The target is a type II toxin-antitoxin system PemK/MazF family toxin from Bacteroidota.

Target sequence: MDKGSIVLTKFPFTDLSASKRRPAVIVSKVDPSNPDVIVAFISSGVSTQVSAADFVLPDNHPDFGLTGLKKSSVFKMDKLATLDKSIFSGELGNVTPAIFEQLKDKLRSALDL

Starting binder sequence: GEDEEEDEEKEDMLFFAQAMLMSTPEGSEEAKEVKELIKELKAVKDSEEFKKVKEKYEPLEPRHQKRNKKKLKKFFKEEEEQ

The predicted pose of the binder on its target:
């Protein structure tokens, strides 16, 4: 599990509506001494509300299969969270280094770097 | 139709509110605001109530993301120096 890993998140504070898991991509360095990582959330399907910080990965992309995602997805690079690694319920796959560079470009734009 | 899209949006807001709460210091004013948001979202009965909750709590996400951005800038800075 490292930068570019795609993980499932499940929050322990969930009730009837929220036992759902949401995919996210790890965007920070993963350090064994630090339980926290920063992720960006991923939504399925193409939304009509695509922002400048969104990266669309269509399911016909040559490297889509490496991600473990089930269908075309939007990486929302302005939807960040700092999460304890213990809340991850699974690892789906990863993006390629080339895709991760595109995600970093969206992050730099969203972060004003 | 319309109710189904709103239910998905409400569910997304609940999910992101839970993420905000987890990354907010316990006992802080922001944590109290996020807990109240979660409570109000769960109590929404119709579209008009949902719109009011969205408007009331719209400023929370930018404040939360500012902290995440600060942390991530720190990681990018350390990476560049190595």
């Amino acid at each position: 599990m490292d930068k570019g890993s795609i993980v499932l998140t499940k929050f322990p504070f969930t009730d009837l509506s929220a036992s759902k898991r949401r995919p996210a991509v790890i965007v920070s360095k993963v350090d064994p001494s630090n339980p926290d990582v920063i992720v960006a959330f991923i939504s399925s399907g193409v939304s009509t509300q695509v922002s400048a910080a969104d990266f669309v990965l269509p399911d016909n992309h040559p490297d889509f299969g490496l991600t473990g995602l089930k269908k075309s997805s939007v990486f929302k690079m302005d939807k960040l969270a700092t999460l304890d690694k213990s809340i991850f319920s699974g690892e789906l796959g990863n993006v390629t280094p080339a895709i991760f560079e595109q995600l970093k470009d969206k992050l730099r734009s969203a972060l004003d770097l | 139709g319309e109710d189904e899209e709103e239910d998905e949006e409400k569910e997304d807001m609940l999910f992101f509110a839970q993420a905000m709460l987890m990354s907010t210091p316990e006992g802080s004013e922001e944590a109290k605001e996020v807990k109240e948001l979660i409570k109000e979202l769960k109590a929404v009965k119709d579209s008009e109530e949902f719109k009011k909750v969205k408007e009331k709590y719209e400023p929370l996400e930018p404040r939360h993301q500012k902290r995440n951005k600060k942390k991530l800038k720190k990681f990018f800075k350390e990476e560049e120096e190595q």

All structures and binding effects described here are computed, and none is measured.

## Mutant 1

Q: What do F15→K in binder helix 1 and K73→D in helix 3 do?

A: The mutant is predicted to bind far worse than the starting design, which remains the current lead. Binder F15 ordinarily rests against target F11, R22 and F41, while binder K73 touches target L111 and L113. No reliable pose emerges, but placing new charges beside these largely greasy surfaces is a plausible cost.

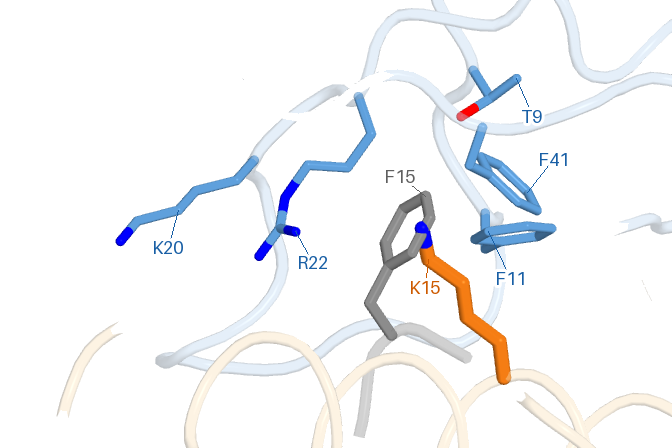
F15→K overlaid on the earlier pose near target F11, R22 and F41, with the old side chain gray, the new one orange and target residues blue. Dashes in these pictures mark polar contacts in a single prediction; the description keeps to bonds found in a majority of the models.

## Mutant 2

Q: How does the binder fare with F15→Y and, in helix 3, F76→D?

A: Computed binding goes down, and the mutant's placement is uncertain. Tyrosine keeps a ring at binder position 15. Aspartate, however, replaces a ring lying against target K104, L107, L111 and L113 with a short acid, which may suit those leucines poorly.

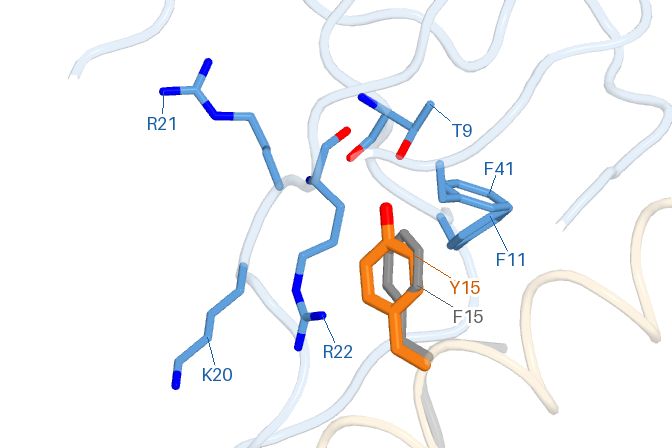
F15→Y overlaid on the earlier pose, among target T9, F11, R22 and F41.

## Mutant 3

Q: What follows from E11→R in binder helix 1 and E61→W in helix 3?

A: Predicted binding is about the same. Binder E11 and E61 give up salt bridges to target K20 and K79, respectively. The arginine sits near the like-charged target R22, and the tryptophan finds no lasting partner. Both bridges therefore seem dispensable.

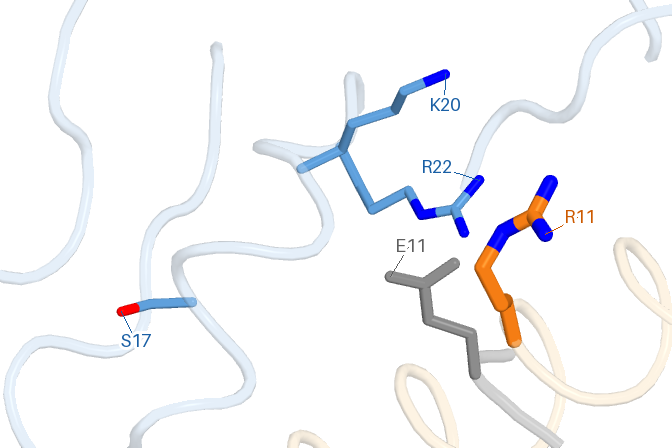
E11→R with target S17, K20 and R22.

## Mutant 4

Q: And if the binder takes E11→S with F76→K?

A: Computed binding holds about level. Binder S11 trades the salt bridge for hydrogen bonds to target K20 and R22. Binder K76 loses the ring's packing and approaches the positive target R108. New contacts elsewhere, including binder L21 on target F13, may compensate, so position 76 need not always be aromatic.

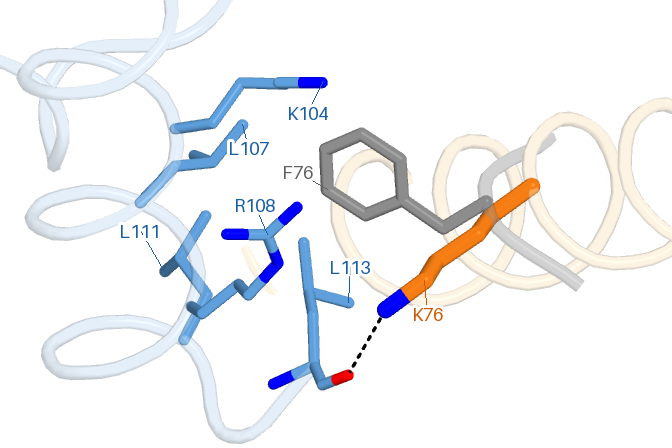
F76→K with target K104, L107, R108, L111 and L113.

## Mutant 5

Q: What is the effect of F15→A together with L72→G in binder helix 3?

A: This is a far poorer predicted binder, with no dependable pose. Binder L72 normally nestles among target V27, I38, L80, L107 and L111. Losing that side chain and the ring at 15 probably hollows out two hydrophobic contacts, and glycine can also destabilize a helix. Their shares of the loss cannot be separated.

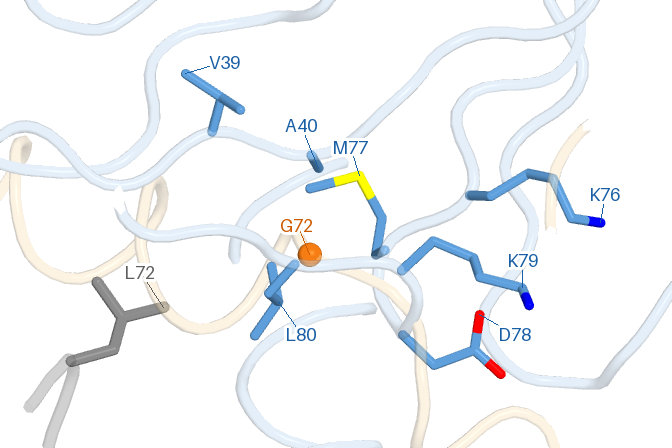
L72→G overlaid on the earlier pose, with target D78, K79 and L80 among the residues drawn.

## Mutant 6

Q: How do S23→F in binder helix 1 and E79→W in helix 3 turn out?

A: Computed binding drops sharply, and the binder cannot be placed with confidence. In the current lead, the small S23 lies against target T82, and E79 forms a salt bridge with target K3. Either bulky replacement might crowd the interface.

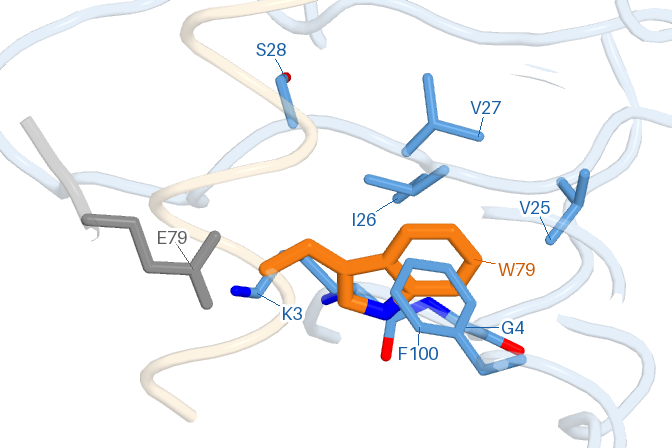
E79→W overlaid on the earlier pose near target K3, V27 and F100.

## Mutant 7

Q: What happens when F15→Y is paired with K69→R in binder helix 3?

A: The mutant is predicted to bind about as well as the current lead. Binder Y15 keeps the ring's contacts and adds hydrogen bonds to target T9 and the R22 backbone. Binder R69 still touches target L111 but loses a hydrogen bond to the A110 backbone. Tyrosine's acceptance here suggests that F76→D drives the loss in mutant 2.

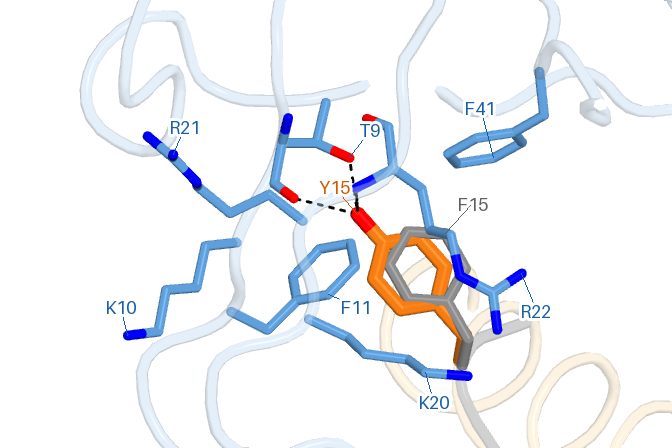
F15→Y with target T9, F11, R22 and F41.

## Mutant 8

Q: What comes of M22→W in binder helix 1 and I38→L in helix 2?

A: There is little change in predicted binding. Binder W22 retains methionine's contacts with target F11 and I87 and also reaches P12 and D84, so there appears to be room but no reward for bulk. Binder residue 38 has no consistent target contact in either form.

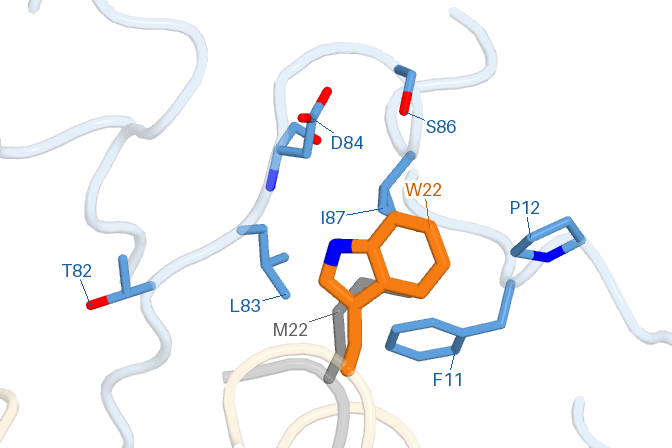
M22→W with target F11, P12, D84 and I87.

## Mutant 9

Q: What do Q65→M and N68→V, both in binder helix 3, bring?

A: The mutant is predicted to bind better and becomes the current lead, carrying both substitutions forward. Binder Q65 and N68 each hydrogen-bond to the backbone of target L80, and N68 also to T82. Their replacements give up those bonds and simply pack against L80, which binder F16 now touches too. Nonpolar cover likely suits this leucine, though neither substitution is tested alone.

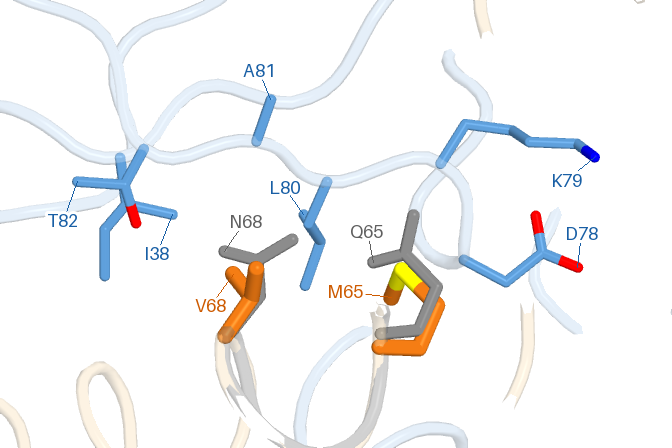
N68→V and Q65→M with target K79, L80, A81 and T82.

## Mutant 10

Q: How does binder helix 1 respond to D12→H and F16→Q?

A: The result is a poorer predicted binder. Binder H12 exchanges a salt bridge with target R22 for packing on F41 and K79. Binder F16 covers target F41, K79 and L80, whereas glutamine only grazes the area. Losing the charge pair, the ring or both could account for the decline.

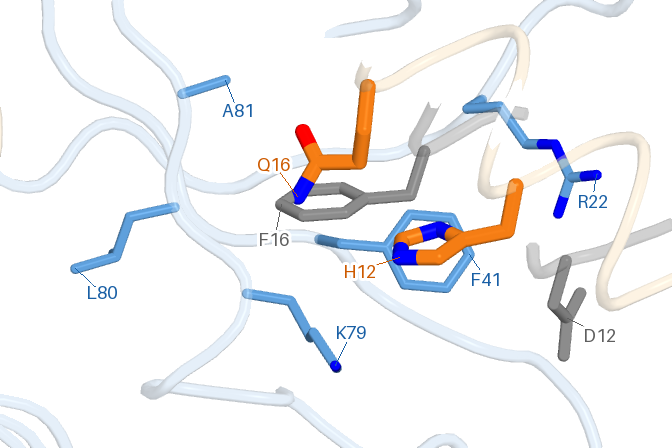
F16→Q and D12→H with target R22, F41, K79 and L80.

## Mutant 11

Q: What about Q18→N in binder helix 1 alongside E79→W?

A: Computed binding stays about where it is. The shorter binder N18 keeps target F11 but loses F13. Binder W79 replaces its salt bridge with packing against target K3, V27, F100 and K104. Since tryptophan fits here, S23→F becomes the likelier source of trouble in mutant 6.

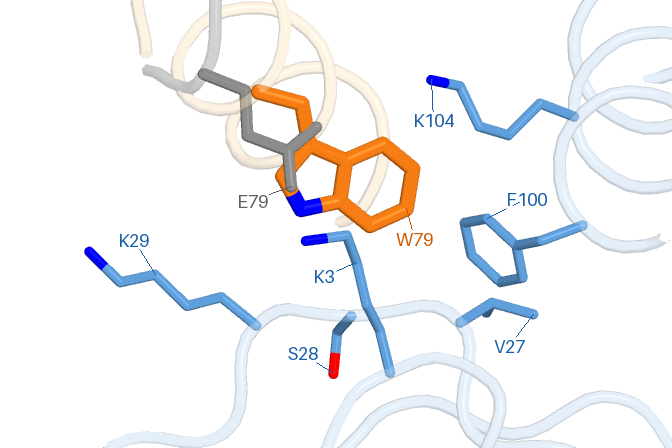
E79→W with target K3, V27, F100 and K104.

## Mutant 12

Q: What results from K10→R in binder helix 1 and K73→L?

A: Predicted binding is essentially unchanged. Binder position 10 has no regular partner on the target either way. Binder L73 keeps target L113 and lets go of L111, suggesting that position 73 can do without a positive charge.

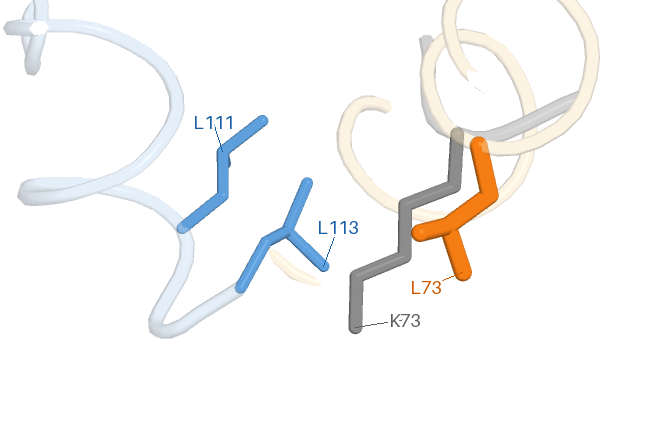
K73→L with target L111 and L113.

## Mutant 13

Q: How does F15→Y perform with A19→Q, one turn along binder helix 1?

A: The mutant is a comparable predicted binder. Binder Y15 again hydrogen-bonds to target T9 and the R22 backbone. Binder Q19 keeps alanine's contact with target F11 but loses F41. The added hydrogen bonds bring no evident net gain.

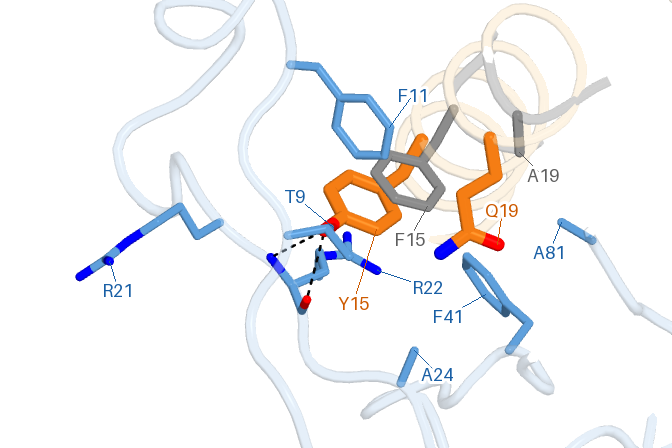
F15→Y and A19→Q with target T9, F11, R22 and F41.

## Mutant 14

Q: Where do D12→E and M65→L leave the binder?

A: Computed binding remains much the same. Binder E12 preserves the salt bridge to target R22, and binder L65 still lies against target L80. At these positions, chemical character seems to matter more than exact shape.

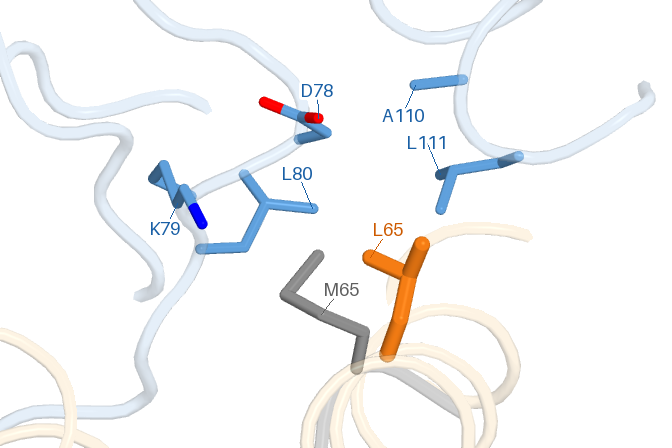
M65→L with target D78, K79 and L80.

## Mutant 15

Q: What do E11→Y and V68→S do to the binder?

A: It is predicted to bind far worse. Binder residue 11 goes from skimming target K20 and R22 to packing on L16 and K20. Binder S68 gains a hydrogen bond to target T82 but leaves L80. Position 11 tolerates other substitutions, so the lost nonpolar contact at 68 is the likelier cause, although tyrosine may contribute.

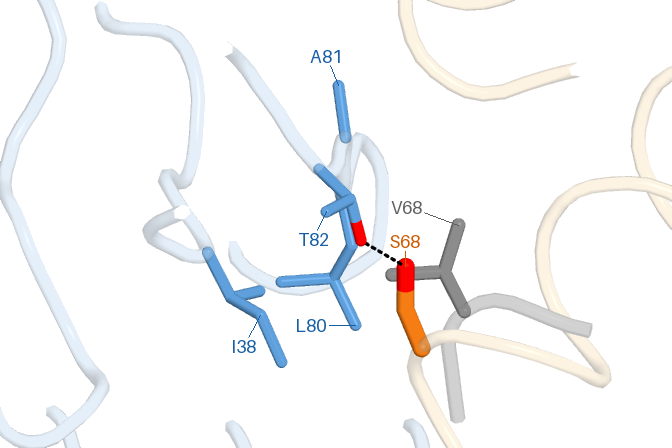
V68→S with target I38, L80, A81 and T82.

## Mutant 16

Q: What happens when Q18→N is combined with F75→R in binder helix 3?

A: Computed binding goes up, and this mutant becomes the current lead with both substitutions. Binder N18 again keeps only target F11. Binder R75 swaps the ring's packing on target S28 and I38 for a hydrogen bond to the D36 backbone, while binder K71 picks up I38. Q18→N brings no gain in mutant 11, which hints, without proof, that arginine suits this acidic spot.

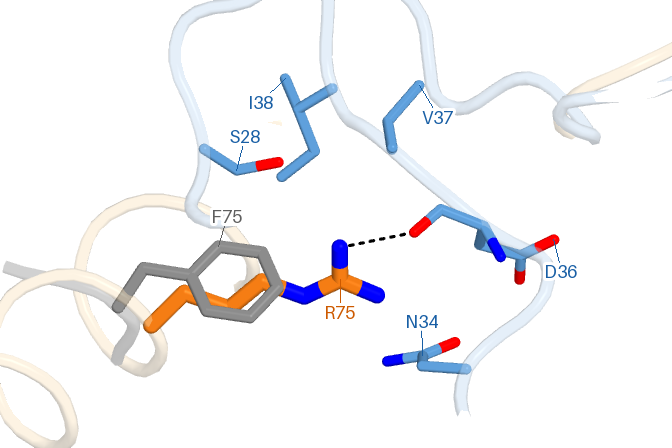
F75→R with target S28, D36 and I38.

## Mutant 17

Q: How does the binder take S23→R and F76→G?

A: It becomes a much poorer predicted binder, without a trustworthy pose. In the current lead, S23 hydrogen-bonds to the backbone of target T82, and F76 touches target L107. Arginine may be too large at 23, as phenylalanine seems to be, while glycine removes packing and may loosen helix 3.

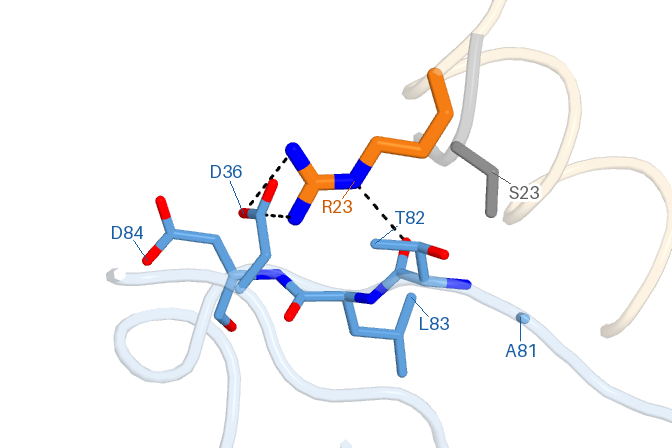
S23→R with target T82, L83 and D84.

## Mutant 18

Q: What is the outcome of F15→M with E79→Q?

A: The mutant is predicted to bind worse. Binder M15 still reaches target F11, R22 and F41, though perhaps less snugly than a flat ring. Binder Q79 loses the salt bridge to target K3 and a hydrogen bond to the K29 backbone, without the packing that tryptophan offers instead. Either substitution could be responsible.

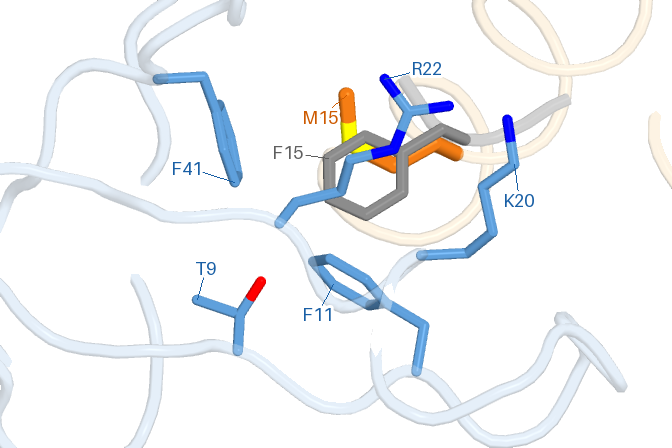
F15→M with target F11, R22 and F41.

## Mutant 19

Q: What follows from T24→Y in a binder loop and V34→A in helix 2?

A: This is a better predicted binder, and it becomes the current lead with both substitutions. Neither position makes lasting contact with the target before or after. Binder M22 newly touches target P12, but it does so in mutant 12 without benefit, so the contacts leave the gain unexplained.

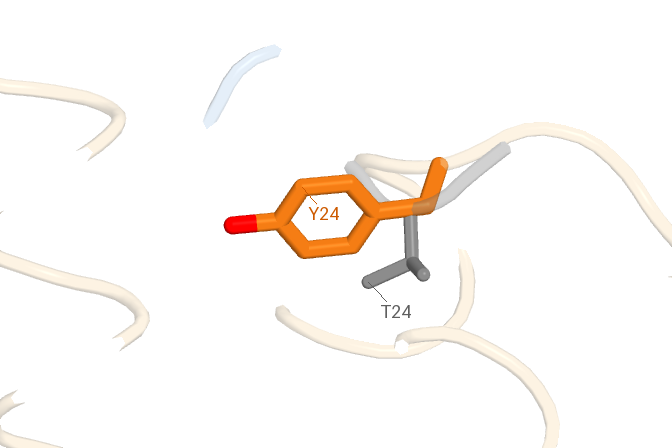
T24→Y, with no target residue close enough to be drawn.

## What the target wants

Mutant 19 is the best design overall and is predicted to bind far better than the start. It carries Q18→N, T24→Y, V34→A, Q65→M, N68→V and F75→R.

Final binder sequence: GEDEEEDEEKEDMLFFANAMLMSYPEGSEEAKEAKELIKELKAVKDSEEFKKVKEKYEPLEPRHMKRVKKKLKKRFKEEEEQ

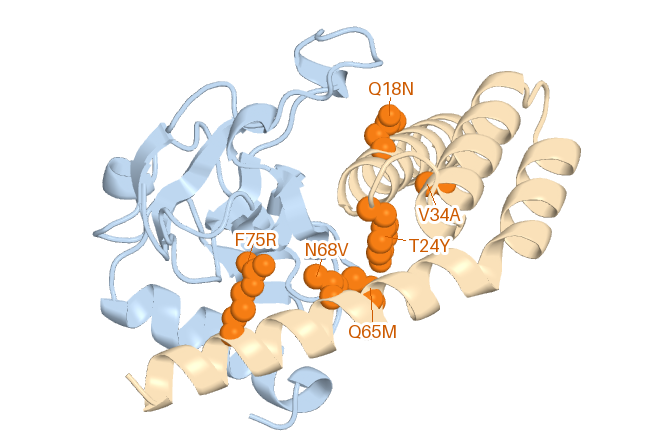
The final complex, with the target pale blue, the binder pale orange and side chains that differ from the start as orange spheres.

The predictions favor two helices covering the target's hydrophobic surfaces. On binder helix 1, they favor phenylalanine or tyrosine at 15 against target F11, R22 and F41, and phenylalanine at 16 against target F41, K79 and L80. Binder position 22 accepts methionine or tryptophan beside target I87, and a small serine suits 23 next to target T82.

On binder helix 3, they favor methionine or leucine at 65 and valine at 68 over target L80, with leucine at 72 among target V27, I38 and L107. Around these, the favored pairings are an acid at binder 12 with target R22, and arginine at binder 75, which forms a salt bridge with target D36 in the final model. Binder 79 can meet target K3 with either glutamate or tryptophan, while binder 11 and 61 seem able to spare their salt bridges.

The predictions argue against lysine, alanine or methionine at binder 15, glutamine at 16, bulk at 23, serine at 68, glycine at 72 or 76, and aspartate at 73 or 76. Each of these appears only alongside another substitution, so these cautions remain inferences.